# Reshaping a nanobody interface with a DUF4286 protein

The target is a DUF4286 family protein from Silvanigrella, possibly a single domain of it. The site combines a helical face with neighboring strands, and the binder is a 121-residue nanobody. All structures and outcomes here are model predictions, and none was measured experimentally.

Target sequence: MILYEVTCILKEKKIEEDFVKYMTTKHVKEVFDTGCFFNASFIKTENPLIYRSSYFVKNKELLDNYVSNFAPKLRQDVINKFSEGAIEFQRTVCEVLFHDSI

Starting nanobody: QVQLQESGGGLVQAGGSLRLSCAASGRTDSIYTMGWFRQAPGTEREFVAAIIWSSGNTYYADSVKGRFTISIDKAKNTVYLQMNSLKPEDTAVYYCAADGLGYSSPSGYYWGQGTQVTVSS

This is the structural model for those sequences.
Amino acid sequence: MILYEVTCILKEKKIEEDFVKYMTTKHVKEVFDTGCFFNASFIKTENPLIYRSSYFVKNKELLDNYVSNFAPKLRQDVINKFSEGAIEFQRTVCEVLFHDSI
Amino acid sequence: QVQLQESGGGLVQAGGSLRLSCAASGRTDSIYTMGWFRQAPGTEREFVAAIIWSSGNTYYADSVKGRFTISIDKAKNTVYLQMNSLKPEDTAVYYCAADGLGYSSPSGYYWGQGTQVTVSS
Repeated sequence: MILYEVTCILKEKKIEEDFVKYMTTKHVKEVFDTGCFFNASFIKTENPLIYRSSYFVKNKELLDNYVSNFAPKLRQDVINKFSEGAIEFQRTVCEVLFHDSI
Repeated sequence: QVQLQESGGGLVQAGGSLRLSCAASGRTDSIYTMGWFRQAPGTEREFVAAIIWSSGNTYYADSVKGRFTISIDKAKNTVYLQMNSLKPEDTAVYYCAADGLGYSSPSGYYWGQGTQVTVSS
């Protein structure tokens, strides 16, 4: 089981409200609807202007399929809405060694 | 933190072939995918092809399947795009792109400067 995580660093406070609305009402759902992931979350961190989207994926092949077939368009959609450079993205791929839920 | 340099663009007649190269330098150890996008004047940049650095698995836009082939030479940190059966609608600036893990980037990719491909009818 793999965690695919995207950290979003907003360069300007003025886009924050629109960005959160876009992510929570559209973008994360579109990522989930690709069928590559079985869980999706959008997370506000305690650091100002720093957010995360976290996606659980069963295996590397499904993640490779997402990154190659779906991510190019979905990433461009964000850039089209907020312009290039307004948001910095950092991506990590993690093996999940323990998972529990309440 | 990754630098990309494209080469191999040019003018070719319809039905012809070109091979693009993209050399990666800098922090290449975290590259997840490399690929190609293209942009014609007045259009959005569009996906062309990608290759998974570790496995060599390839992915193509429908418009180029069967005509274009992406490949890598890991020893040279270089990705290639072999473009066959070229059509006038393939005319664009072709950009090399890298998707790296642990990097911060403004678009989710690092981009090359682009190389012009012109297909004349």

Numbering runs sequentially along each chain, without an antibody scheme. At the start, the nanobody's CDR1 and CDR2 loops lay against the helical face around target D64, V67 and S68. CDR3 hydrogen-bonded through its backbone to target F89, Q90 and R91, while its D99 formed a salt bridge with target R75.

All mutations were in the nanobody. Each variant was compared with its parent, the best design up to that point.

## CDR2 and the helical face

Y59F+Y109H was expected to reduce affinity sharply. In CDR2, Y59 had rested against target N65, S68 and N69, and in CDR3, Y109 against target R75. The variant had no reliable placement, so the effects of removing one hydroxyl and shrinking the other ring could not be separated.

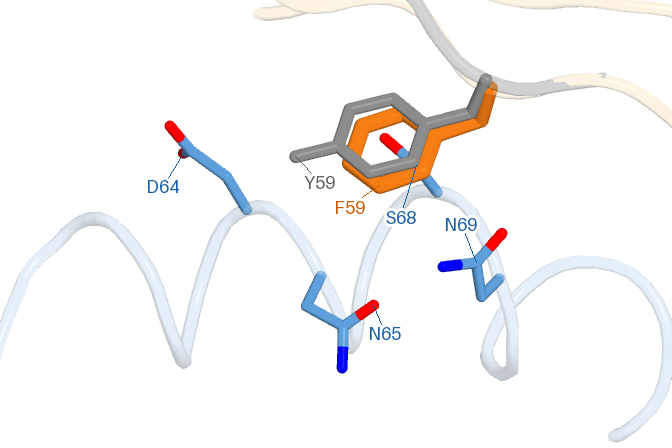
Y59F near target D64, N65, S68 and N69, with the old side chain gray, the new one orange and target residues blue. In every panel, a dashed line is a polar contact in that particular model; the text counts only contacts that most of the models share.

I52F+S107N was expected to enhance affinity and became the parent. I52 had touched only target D64, whereas the broader F52 ring also covered V67 and S68. In CDR3, N107 kept serine's contacts with target I79 and E84 and added hydrogen bonds to the backbone of G85 and I87. Either mutation could have contributed.

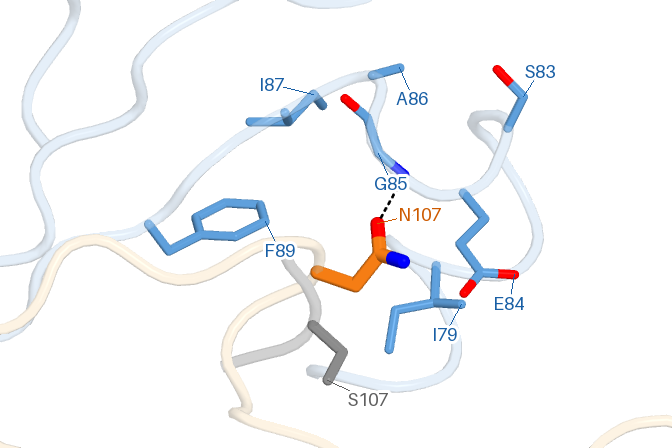
S107N beside target I79, E84, G85 and I87.

With S54R+Y59S, predicted binding was much weaker. S54 in CDR2 had no consistent partner, while the Y59 ring had covered target V67 and S68. Losing that cover may have mattered, but the complex was too uncertain to tell.

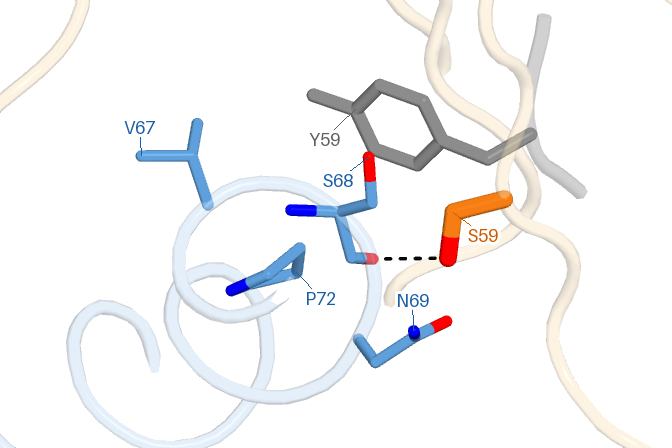
Y59S near target V67, S68, N69 and P72.

Y59F+L101D was expected to hurt badly. Besides trimming Y59, it replaced a CDR3 leucine lying against target R91 and V93. A carboxylate is a poor partner for valine, a plausible cost, though no dependable structure emerged.

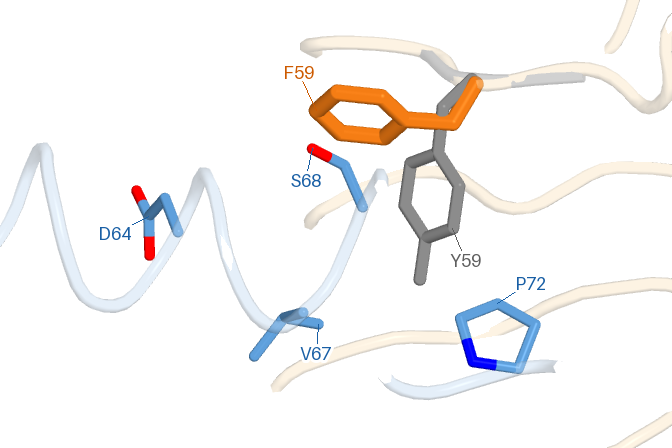
Y59F beside target D64, V67, S68 and P72.

Predicted binding fell steeply with F52Y+Y59R. Both original rings had touched target V67 and S68. An added hydroxyl and a positive charge may have suited that patch poorly, but the new contacts remained unresolved.

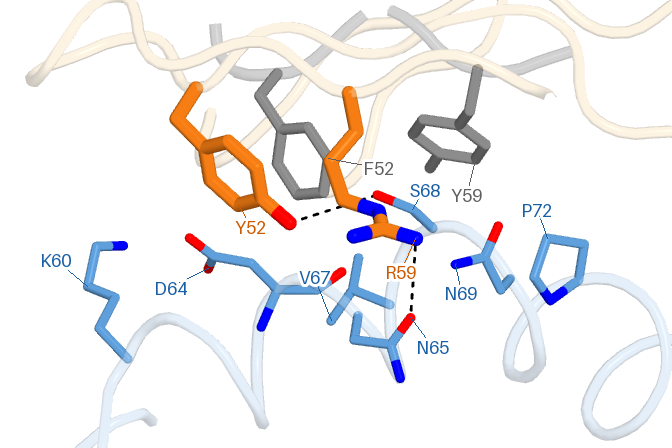
F52Y and Y59R near target D64, V67, S68 and P72.

## CDR1 and the CDR3 backbone

Y32T+S104G was expected to lower affinity greatly. Y32 in CDR1 had contacted target K60 and V67 and hydrogen-bonded to D64, a reach threonine probably could not match. S104 in CDR3 had only grazed the strands. The variant's position was uncertain.

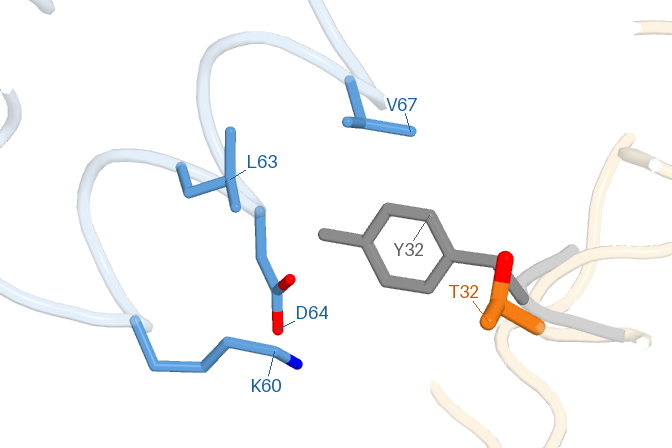
Y32T near target K60, L63, D64 and V67.

For N107K+G108L, predicted binding was far weaker, with no credible arrangement of the complex. The backbones of N107 and G108 had bonded to target I87 and R91, respectively. Larger side chains may have disturbed this closely fitted stretch.

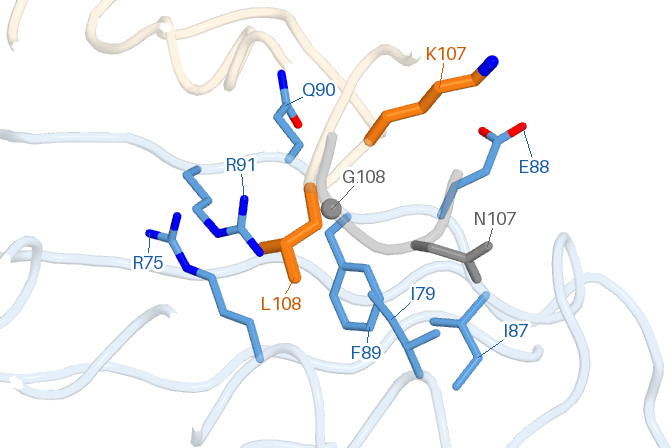
N107K and G108L near target R75, I79, I87 and R91.

S54R+S104R was expected to help and was carried forward. R54 still had no lasting partner, but R104 lay against target I9 and Q90, which serine had merely brushed. Arginine's long reach at 104 was the likelier explanation, although it was not tested alone.

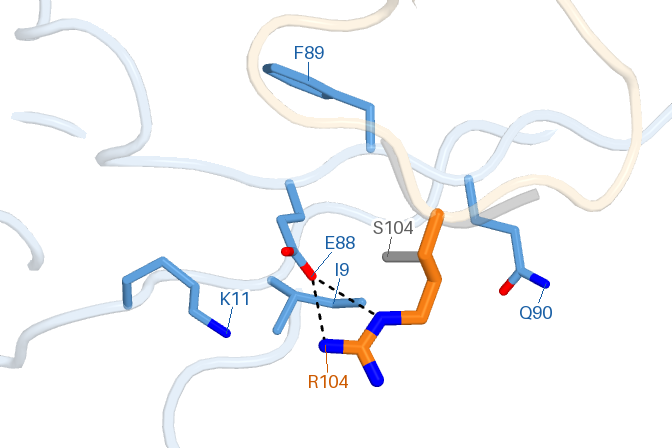
S104R beside target I9, E88, F89 and Q90.

Y59S+S105G was expected to reduce affinity substantially. It removed the ring over target V67 and S68 and the side chain of a CDR3 residue whose backbone bonded to target F89. No trustworthy model showed what replaced those contacts.

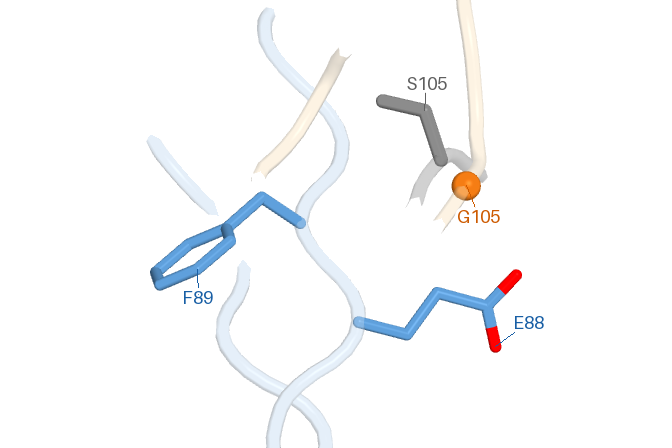
S105G near target E88 and F89.

L101I+S105G also made predicted binding much weaker and left the placement unclear. Isoleucine is hydrophobic like leucine but branches nearer the backbone, which might have spoiled the fit against target R91 and V93. The glycine's share was unknown.

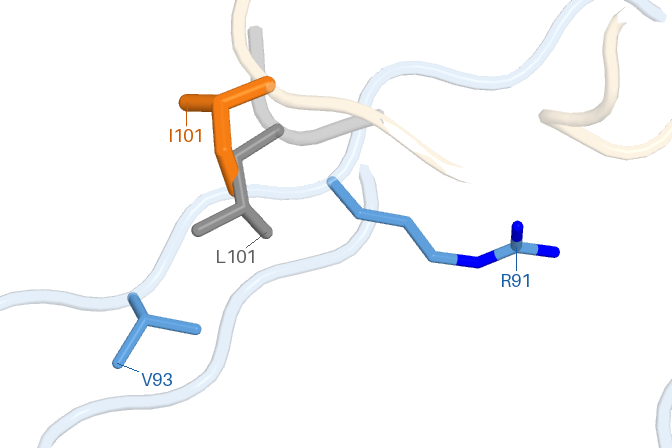
L101I near target R91 and V93.

With G100I+S105G, predicted binding was stronger, giving a new parent. G105 kept the backbone bond to target F89, so that bond did not need serine. I100 in CDR3, like the glycine before it, scarcely met target R91. Elsewhere, framework R45 gained a hydrogen bond with target Q76 and N107 one with R91, while the bonds to target N80 and G85 disappeared. The mutated residues' own contacts did not explain the gain.

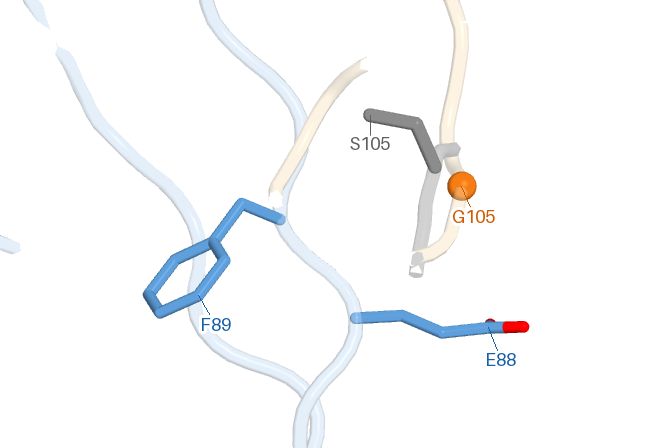
S105G beside target E88 and F89.

## Around target Q90, R91 and V93

Y32L+L101W was expected to hurt considerably. Leucine could not reproduce Y32's hydrogen bond to target D64, and tryptophan may have been too bulky where L101 met target V93. Without a reliable structure, both explanations stayed tentative.

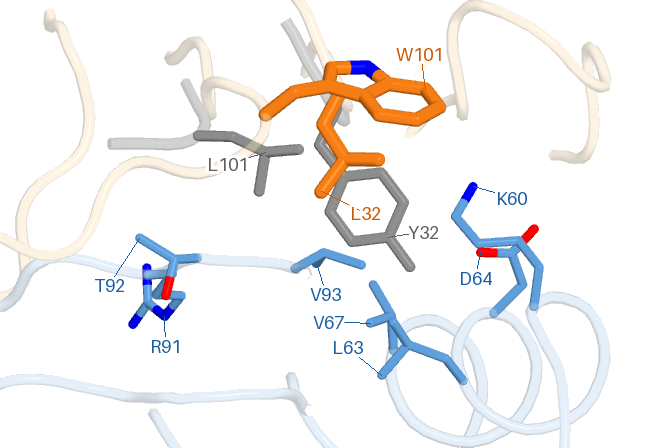
Y32L and L101W near target D64, V67, R91 and V93.

R104W+G108H was expected to reduce affinity markedly. W104 spread onto target T7 and F89, and H108 added contacts with target R75, I79, F89 and R91. However, the salt bridge R104 had by then formed with target E88 vanished, as did the one between R45 and target E84. The extra contact apparently could not make up for the lost charge pairing.

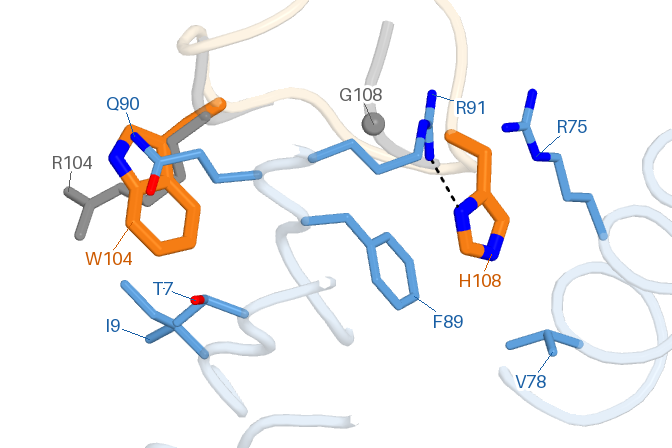
R104W and G108H among target T7, I9, R75, F89 and R91.

Predicted binding dropped heavily with G102M+Y109E. The G102 backbone had bonded to target Q90 and R91, and Y109 to target R75. Methionine may have crowded the strand, and glutamate's possible attraction to R75 evidently did not rescue the variant, which lacked a convincing placement.

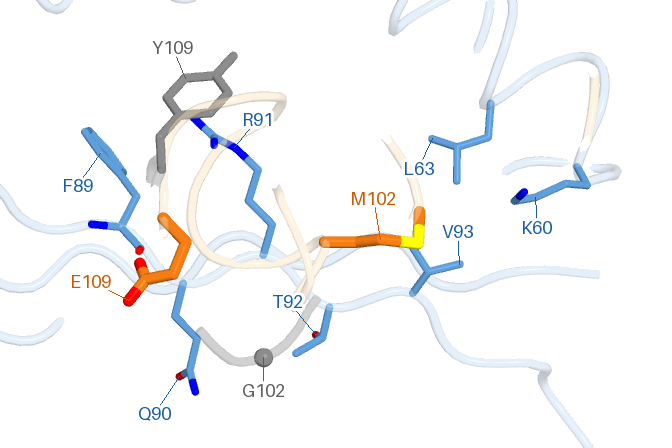
G102M and Y109E near target F89, Q90, R91 and V93.

G105Y+G108E was expected to hurt greatly. These glycines had made backbone bonds to target F89 and R91, respectively. Adding side chains might have displaced the loop, but its new position could not be established.

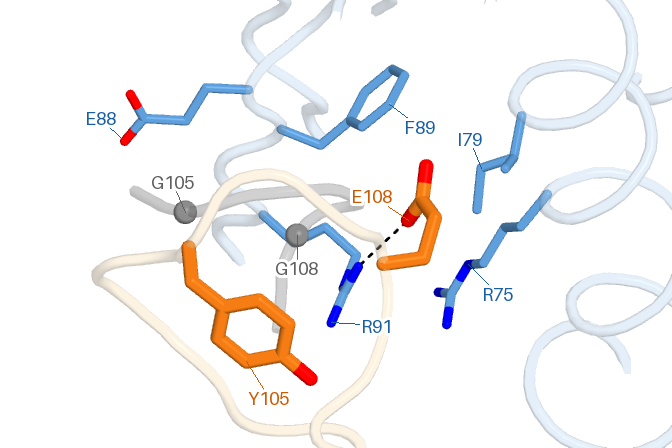
G105Y and G108E near target R75, E88, F89 and R91.

## Across the helices and strands

Restoring two starting residues with F52I+R104S made predicted binding far weaker. I52 retained target D64 but lost V67 and S68. S104 only skimmed the strand, giving up target I9 and the E88 salt bridge. A new bridge from R54 to target D64 did not compensate, supporting the value of at least one of the larger side chains.

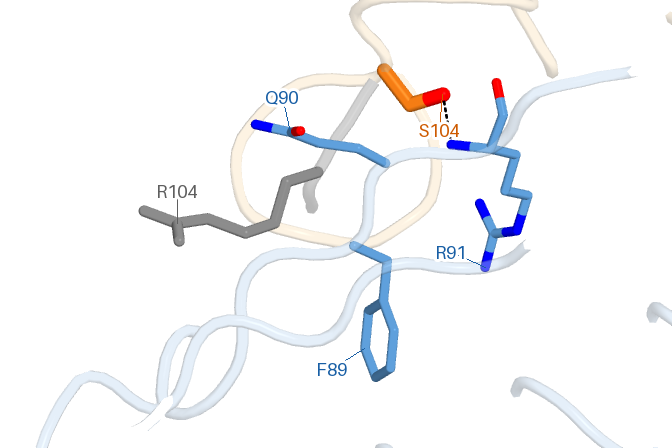
R104S beside target F89, Q90 and R91.

Y103E+G105Y was expected to reduce affinity. Position 103 in CDR3 remained marginal to the interface. Y105 kept the backbone bond to target F89 and added a hydrogen bond to R91, showing that a ring could fit there. Contacts elsewhere shifted, with R45 losing target Q76 and N107 losing I79, but no single cause stood out.

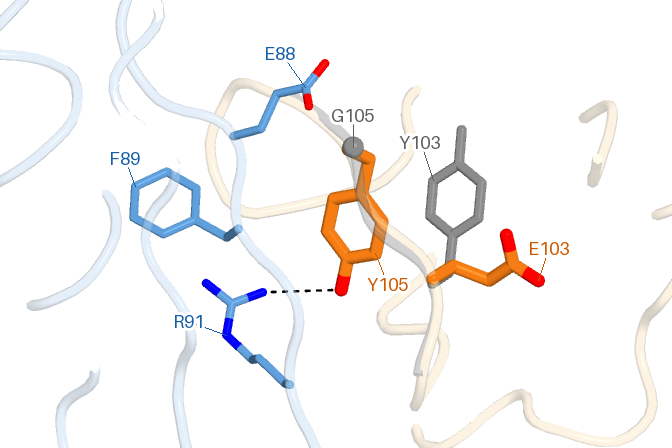
Y103E and G105Y near target E88, F89 and R91.

For Y32V+G102L, predicted binding was much weaker, and the complex was again uncertain. Valine lacked the length and hydroxyl with which Y32 reached target D64. Leucine may also have obstructed the close approach of G102 to target Q90 and R91.

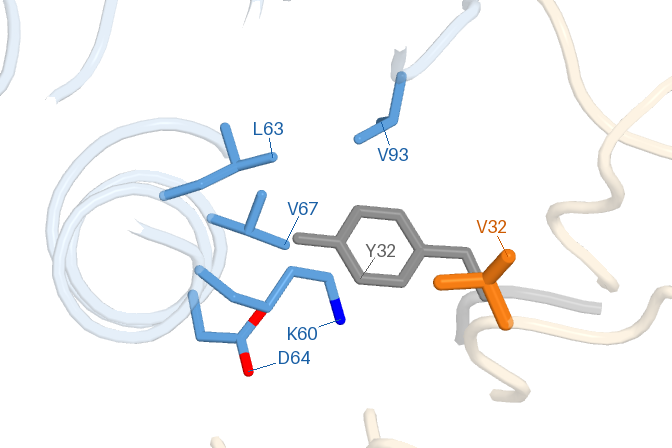
Y32V near target K60, L63, D64 and V67.

T33G+Y59S was expected to enhance affinity and was kept. In CDR1, T33 had just brushed target V67, and glycine made no lasting contact. S59 exchanged the ring's contacts with target V67, S68 and P72 for a hydrogen bond to the S68 backbone. R54 gained a salt bridge with target D64, and framework F37 reached target I79. Since Y59S had appeared in two poorly faring variants, its effect seemed to depend on context, perhaps on room created by G33.

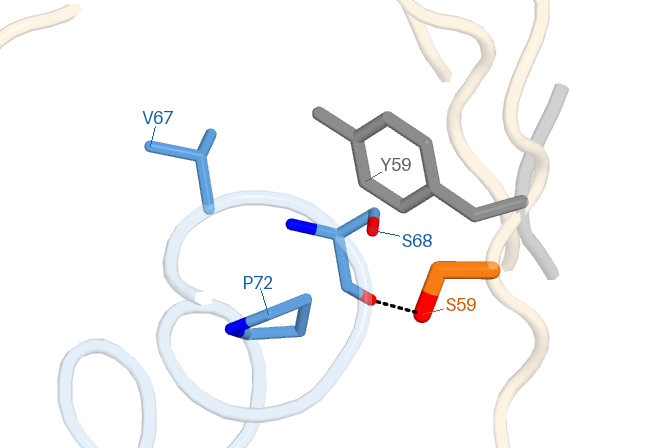
Y59S beside target V67, S68 and P72.

## What the target wants from a binder

That last variant was the best overall, with a confidently modelled interface and much stronger predicted binding than the start. It carried T33G, I52F, S54R, Y59S, G100I, S104R, S105G and S107N.

Final nanobody: QVQLQESGGGLVQAGGSLRLSCAASGRTDSIYGMGWFRQAPGTEREFVAAIFWRSGNTSYADSVKGRFTISIDKAKNTVYLQMNSLKPEDTAVYYCAADILGYRGPNGYYWGQGTQVTVSS

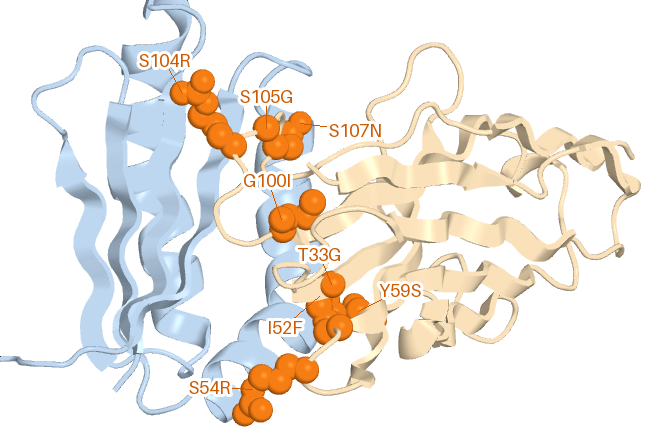
The final complex, with the target pale blue, the nanobody pale orange and side chains that differ from the start as orange spheres.

On the helical face, the predictions favor nanobody Y32, which bonded to target D64 and touched V67, and an aromatic F52 over target V67 and S68. R54 ultimately paired with target E61 and D64, and D99 with target R75, which Y109 also hydrogen-bonded. Framework F37, R45 and F47 extended the interface to target I79, E84 and P72, respectively.

Along the strands, they favor a CDR3 backbone bonded to target I87, F89, Q90 and R91 through glycines at 102, 105 and 108 and asparagine at 107. Leucine at 101 suited target V93, and arginine at 104 combined contact with target I9 and a salt bridge to E88.

The predictions argue against replacing Y32 or L101, enlarging G102 or G108, or removing the charge at 104. Because mutations came in pairs, these are tendencies rather than isolated effects. Y59S and S105G each appeared in both better and worse variants, so such small residues are best judged together with the rest of the design.